# Antibody substitutions against a histidine kinase domain protein

The target is a signal transduction histidine kinase dimerisation/phosphoacceptor domain-containing protein, or possibly one domain of it: MKHEFVNPLKPIGYVEPEVLQHEAAVRLFIGRVATLVDELDSAARTVNADSPATARHLRLVSQQMSAMALTALETWPKGPRRS

The starting binder is an antibody Fv: VH: EVQLVESGGGLVQPGGSLRLSCAASGFSFFLFKMNWVRQAPGKGLEWVGEINLEFKGYTTHYAESVKGRFTISRDDSKNSLYLQMNSLKTEDTAVYYCARGGYIFKRRPELASGLDPWGQGTTVTVSS VL: DIVMTQTPLSLSVTPGQPASISCKSSQSLVLEDGDTLLNWVLQKPGQSPQRLIYEASNRSSGVPDRFSGSGSGTDFTLKISRVEAEDVGVYYCMQYLSLTTFGQGTKLEIK

The site is a mostly helical surface. One stretch of the target presents Ile30 and Ala34 between charged residues such as Arg27 and Asp38, and another presents Ser66, Ala67, Leu70 and Leu73. The antibody meets them with its three heavy-chain loops, CDR-H1, CDR-H2 and CDR-H3. Numbering is sequential along each chain and follows no antibody scheme.

All structures and binding outcomes here are computed predictions, with no experimental measurement behind them. Each mutant is built on and compared with the baseline, meaning the best design so far.

1. The first mutant has histidine in place of heavy-chain Phe105 and isoleucine in place of Arg107, both in CDR-H3. The phenylalanine lies against target Ile30, Ala34, Ser66, Ala69 and Leu70, and the arginine against Ser66, Ala67 and Leu70. The pair is predicted to destabilize the complex and is dropped. No reliable pose emerges. A polar histidine may suit this largely nonpolar patch poorly, but the two effects cannot be separated.

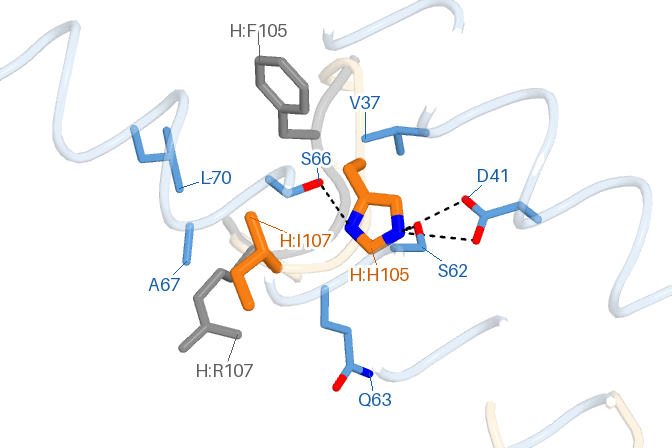
Heavy-chain His105 and Ile107 near target Val37, Ser66 and Leu70, with old side chains gray, new ones orange and target residues blue. These views use one predicted model apiece and draw its polar contacts as dashes; the description keeps to bonds found in a majority of the models.

2. Isoleucine goes in place of heavy-chain Phe30, which touches target Arg27 and Ile30 from CDR-H1, and valine in place of heavy-chain Ile104, which touches target Ala34 from CDR-H3. The prediction is a less stable complex, so the baseline stands. The binding geometry is uncertain, though both side chains shrink and might fill less of the interface.

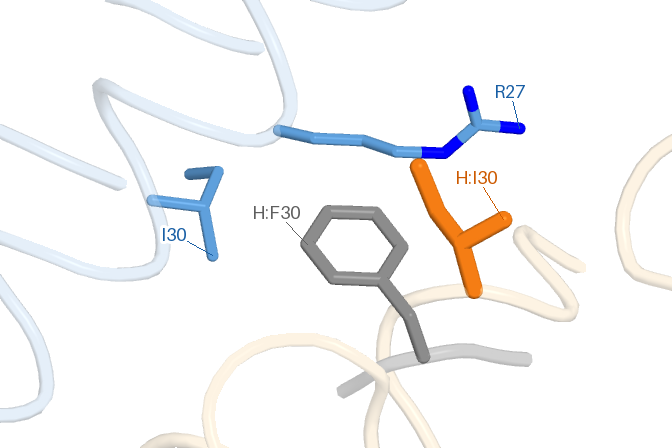
Isoleucine in place of heavy-chain Phe30, beside target Arg27 and Ile30.

3. This mutant carries aspartate in place of heavy-chain Phe30 and methionine in place of Leu31. The ring rests on target Arg27 and Ile30, the leucine on target Leu73. Together the substitutions are predicted to destabilize the complex, and neither is kept. With no dependable pose, one can only suggest that a charge near Arg27 does not repay the lost nonpolar packing.

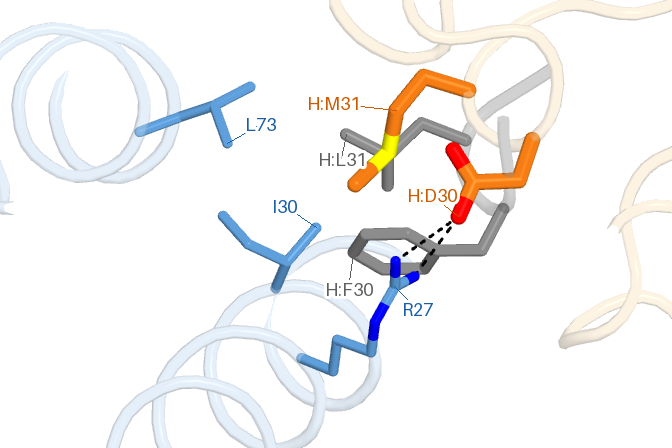
Heavy-chain Asp30 and Met31 with target Arg27, Ile30 and Leu73.

4. In CDR-H3, phenylalanine goes in place of heavy-chain Tyr103, which leans on target Leu70. This is predicted to stabilize the complex greatly, and the mutant becomes the baseline. The new ring still meets Leu70, so contacts alone do not explain the gain. Only a hydroxyl is removed, and it may have been costly to shield from water beside a leucine.

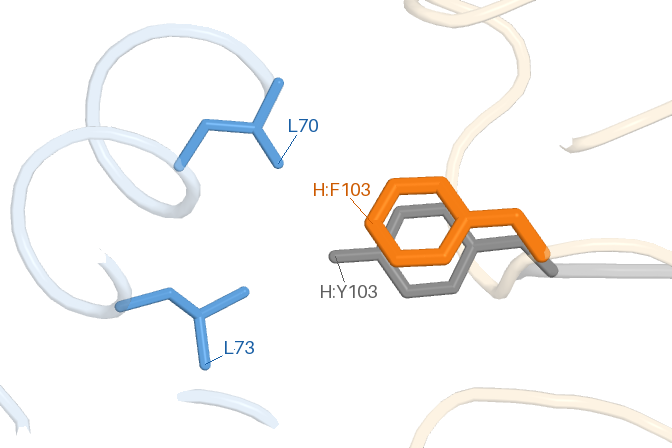
Phenylalanine in place of heavy-chain Tyr103, with target Leu70 and Leu73.

5. Lysine in place of heavy-chain Arg107 alters the side chain running along target Ser66, Ala67 and Leu70. Predicted stability is about the same, and arginine stays. Lysine keeps the positive charge but touches only Leu70, which suggests that arginine's other contacts contribute little.

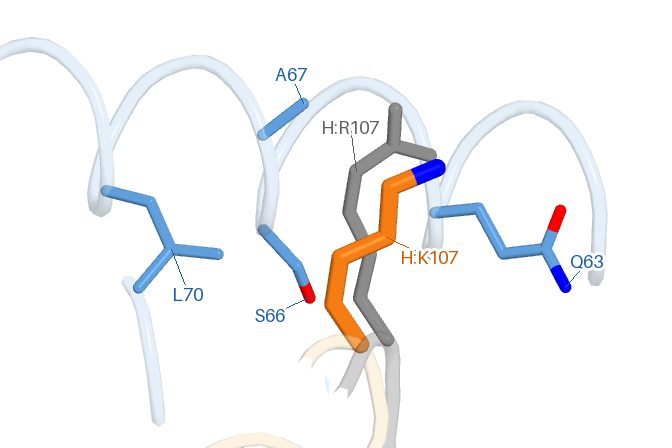
Lysine in place of heavy-chain Arg107, with target Ser66, Ala67 and Leu70.

6. Next come tryptophan in place of heavy-chain Ile104 and tyrosine in place of Arg107. The isoleucine meets target Ala34, and the arginine target Ser66, Ala67 and Leu70. The mutant is predicted to destabilize the complex severely and is set aside. Trp104 reaches target Ala34 and Val37, Tyr107 touches only target Gln63, and heavy-chain Leu31 shifts from target Leu73 to Ile30. The added bulk may push the antibody out of its fit.

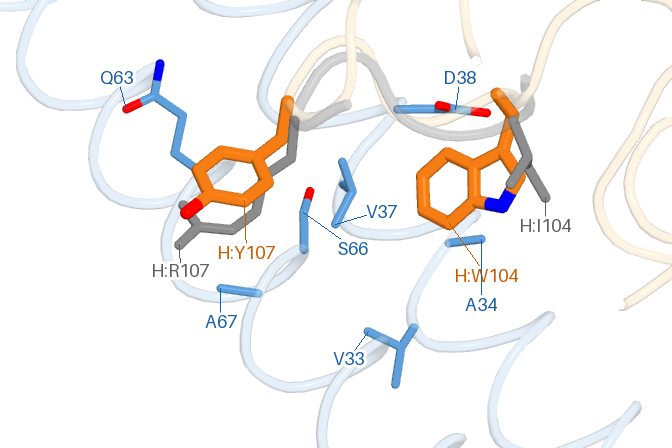
Heavy-chain Trp104 and Tyr107 with target Ala34, Val37, Gln63 and Ser66.

7. Alanine goes in place of heavy-chain Lys106, which only grazes target Asp41, and isoleucine in place of heavy-chain Arg107, which lies on target Ser66, Ala67 and Leu70. The complex is predicted to be about as stable as before, so the baseline holds. Ala106 makes no lasting contact, while Ile107 keeps the arginine's partners and adds target Gln63. Neither positive charge seems essential, and His105 becomes the likelier cause of the first mutant's loss.

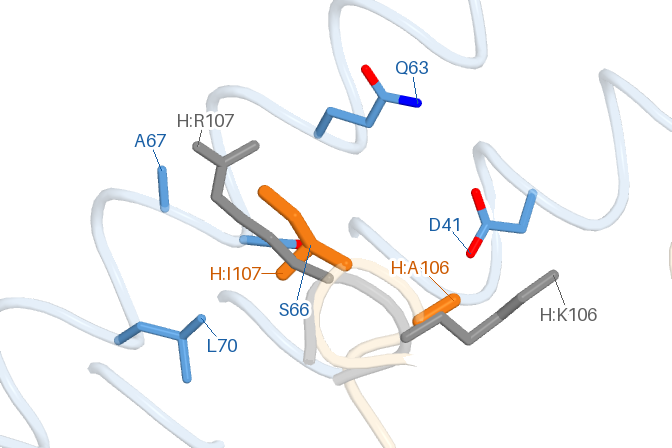
Heavy-chain Ala106 and Ile107 with target Asp41, Gln63 and Leu70.

8. Glycine goes in place of heavy-chain Phe105, whose ring sits among target Ile30, Ala34, Ser66, Ala69 and Leu70. A large destabilization is predicted, and phenylalanine stays. The mutant cannot be placed on the target with confidence. Glycine probably leaves a gap where the ring bridges the two helical stretches, and it may also loosen the loop.

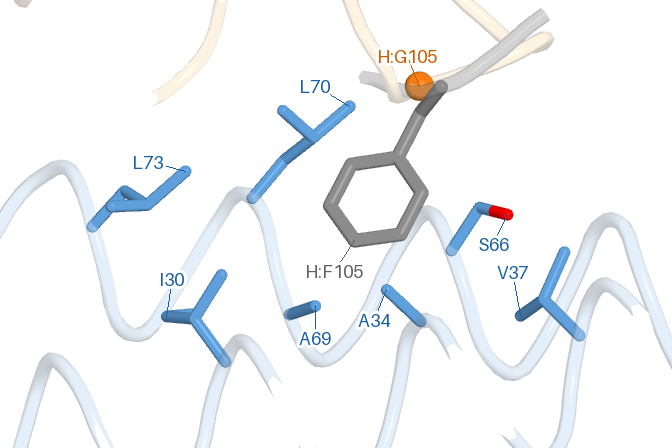
Glycine in place of heavy-chain Phe105, laid onto the baseline's pose, with target Ile30, Ala34, Ser66 and Leu70.

9. This mutant combines glycine in place of heavy-chain Lys56, in CDR-H2, with tyrosine in place of Phe105. The lysine forms a salt bridge with target Asp38, and the ring spans the patch from target Ile30 to Leu70. The combination is predicted to destabilize the complex sharply and is discarded. No trustworthy pose results. Losing the salt bridge, burying a hydroxyl, or both could be responsible.

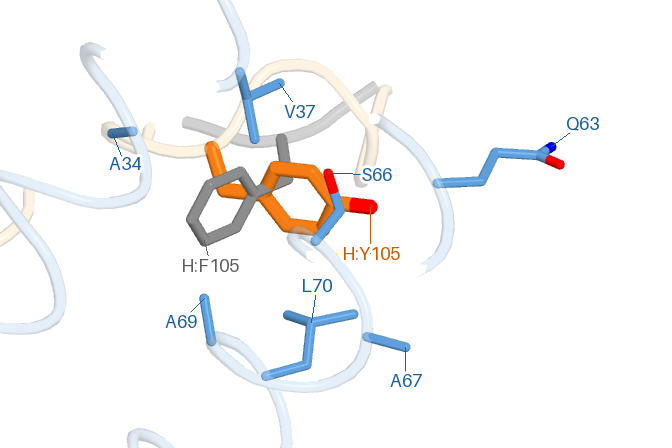
Tyrosine in place of heavy-chain Phe105, with target Ala34, Ser66, Ala69 and Leu70.

10. Glutamine goes in place of heavy-chain Leu31, the CDR-H1 partner of target Leu73. It is predicted to destabilize the complex, so leucine remains. Gln31 hardly reaches Leu73, and its polar amide is probably a poor replacement in a contact between two hydrocarbon side chains.

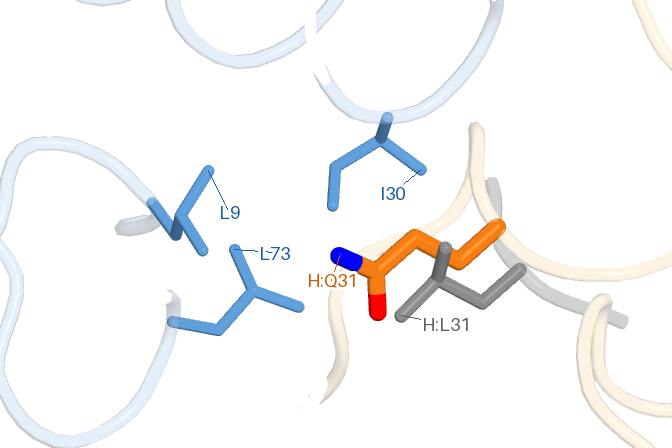
Glutamine in place of heavy-chain Leu31, with target Leu9, Ile30 and Leu73.

11. CDR-H3 receives leucine in place of heavy-chain Ile104 and methionine in place of Arg108, residues that touch target Ala34 and Leu70 respectively. The predicted complex is much less stable, and both are dropped. The pose is unresolved. Every mutant that alters Ile104 has fared worse, hinting that its branched shape matters, but each also carries a second substitution.

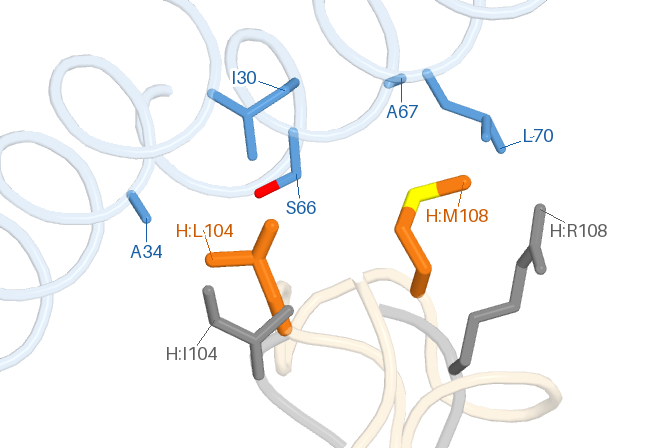
Heavy-chain Leu104 and Met108 with target Ile30, Ala34 and Leu70.

12. Tyrosine goes in place of heavy-chain Arg107 and leucine in place of Arg108. Both arginines touch target Leu70, and the first also meets Ser66 and Ala67. The pair is predicted to stabilize the complex and enters the baseline. Tyr107 keeps those contacts and adds target Gln63, while Leu108 only brushes Leu70. Elsewhere, heavy-chain Glu54 gains a salt bridge with target Arg27, and light-chain Glu32 a backbone hydrogen bond with target Asn48. Neutral side chains may suit this uncharged patch, though neither earns the credit alone. Since Tyr107 is accepted here, suspicion in mutant 6 falls on Trp104.

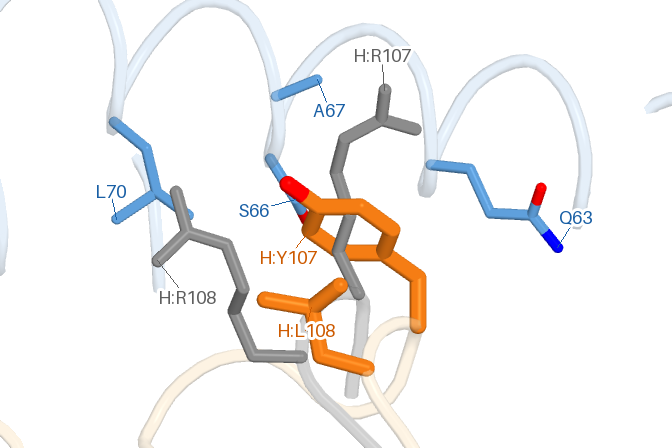
Heavy-chain Tyr107 and Leu108 with target Gln63, Ser66, Ala67 and Leu70.

13. This mutant has tryptophan in place of heavy-chain Phe55 and aspartate in place of Phe103. The CDR-H2 ring at 55 covers target Gly31, Ala34, Thr35 and Asp38, and the ring at 103 meets target Leu70. The substitutions are predicted to destabilize the complex greatly and are not kept. No firm pose is available, but crowding by tryptophan and a charge beside Leu70 are both plausible costs.

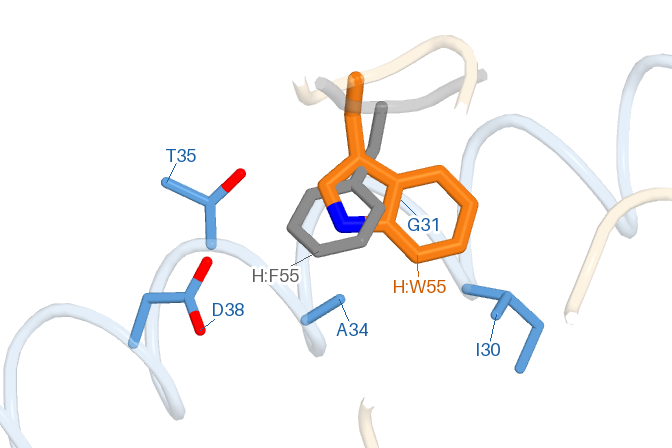
Tryptophan in place of heavy-chain Phe55, with target Gly31, Ala34, Thr35 and Asp38.

14. Tyrosine goes in place of both heavy-chain Phe55, which covers target Gly31, Ala34, Thr35 and Asp38, and heavy-chain Leu108, which skims target Leu70. A more stable complex is predicted, and this becomes the baseline. Tyr55 retains its packing and hydrogen-bonds to Asp38, while Tyr108 settles against Leu70. Heavy-chain Tyr107 leaves target Ser66 and Ala67 and gains a hydrogen bond to Asp41, and heavy-chain framework residue Ser77 gains a backbone hydrogen bond with target Arg82. A partnered hydroxyl and fuller packing may both help, in unknown shares.

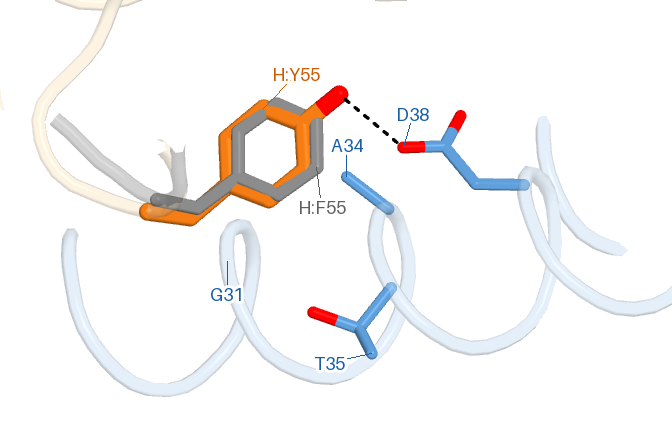
Tyrosine in place of heavy-chain Phe55, with target Gly31, Ala34, Thr35 and Asp38.

15. Glutamate goes in place of heavy-chain Ser28, a CDR-H1 residue with no persistent target contact. Predicted stability is essentially unchanged, and serine stays. Glu28 also fails to engage the target, which likely explains the indifference, although neighboring contacts rearrange: heavy-chain Phe30 takes over from Leu31 in touching target Leu73.

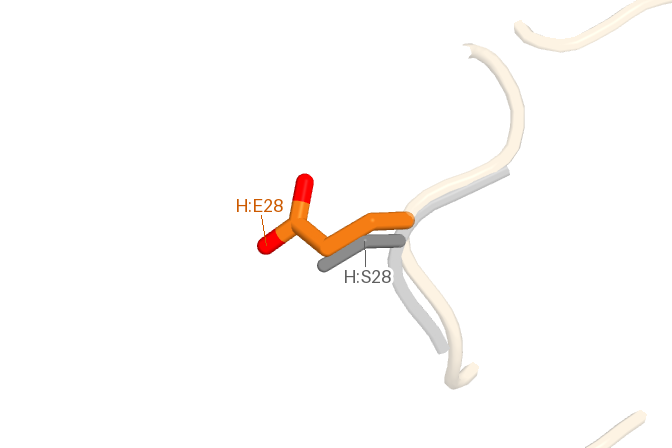
Glutamate in place of heavy-chain Ser28, with no target residue near enough to draw.

16. Methionine goes in place of heavy-chain Phe105, which now contacts target Ile30, Ala34, Val37, Ser66, Ala69 and Leu70. It is predicted to destabilize the complex strongly, so phenylalanine remains. Met105 adds target Val33 but loses Val37, Ala69 and Leu70, and heavy-chain Leu31 parts from target Leu73. Being nonpolar is apparently not enough, and a broad, rigid ring seems to fill this space better.

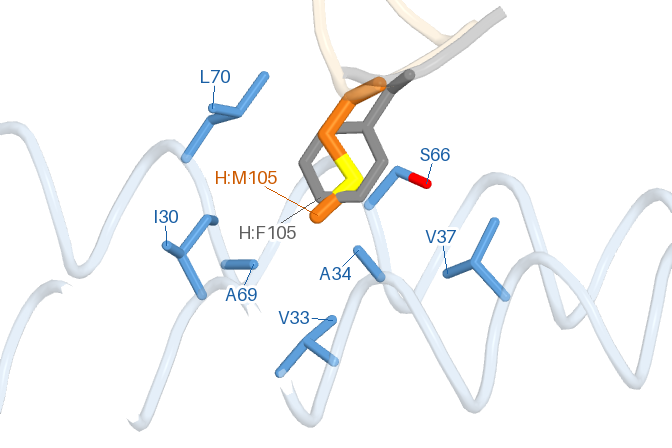
Methionine in place of heavy-chain Phe105, with target Ile30, Val33, Ala34, Ser66 and Leu70.

The best design overall is mutant 14, predicted to form a far more stable complex than the start, with a confidently modelled interface. It differs from the start by heavy-chain Tyr55, Phe103, Tyr107 and Tyr108: VH: EVQLVESGGGLVQPGGSLRLSCAASGFSFFLFKMNWVRQAPGKGLEWVGEINLEYKGYTTHYAESVKGRFTISRDDSKNSLYLQMNSLKTEDTAVYYCARGGFIFKYYPELASGLDPWGQGTTVTVSS VL: DIVMTQTPLSLSVTPGQPASISCKSSQSLVLEDGDTLLNWVLQKPGQSPQRLIYEASNRSSGVPDRFSGSGSGTDFTLKISRVEAEDVGVYYCMQYLSLTTFGQGTKLEIK

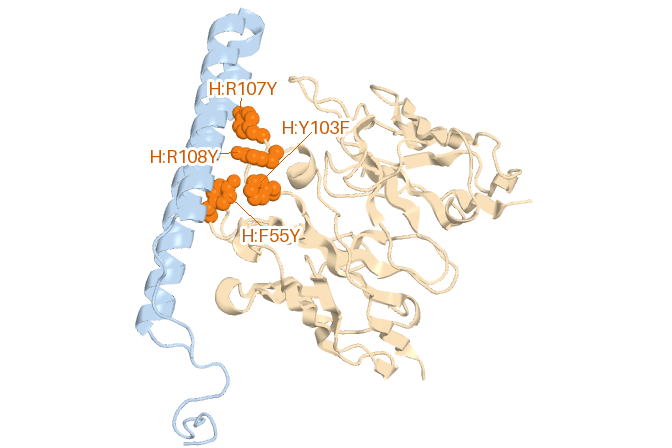
The whole final complex, with the target pale blue, the binder pale orange and side chains that differ from the start as orange spheres.

Against this target, the predictions favor a nonpolar center supplied by the heavy chain. Phe105 bridges the helical stretches, and Phe103, the one gain traced to a single substitution, lies on target Leu70. Heavy-chain Leu31 suits target Leu73. Heavy-chain Phe30 and Ile104 also appear worth keeping, although that evidence comes from paired substitutions.

Around this center, the predictions favor polar groups that have partners: heavy-chain Tyr55 and Lys56 at target Asp38, heavy-chain Glu54 at target Arg27, and heavy-chain Tyr107 at target Asp41 and Ser62. Heavy-chain Tyr108 adds a ring against target Leu70, while heavy-chain positions 28, 106 and 107 show some tolerance for change. In the same chain, the predictions argue against giving up the ring at 105, restoring the hydroxyl at 103 or putting a polar amide at 31, and, less certainly, against reshaping Ile104 or placing aspartate at 30 or 103.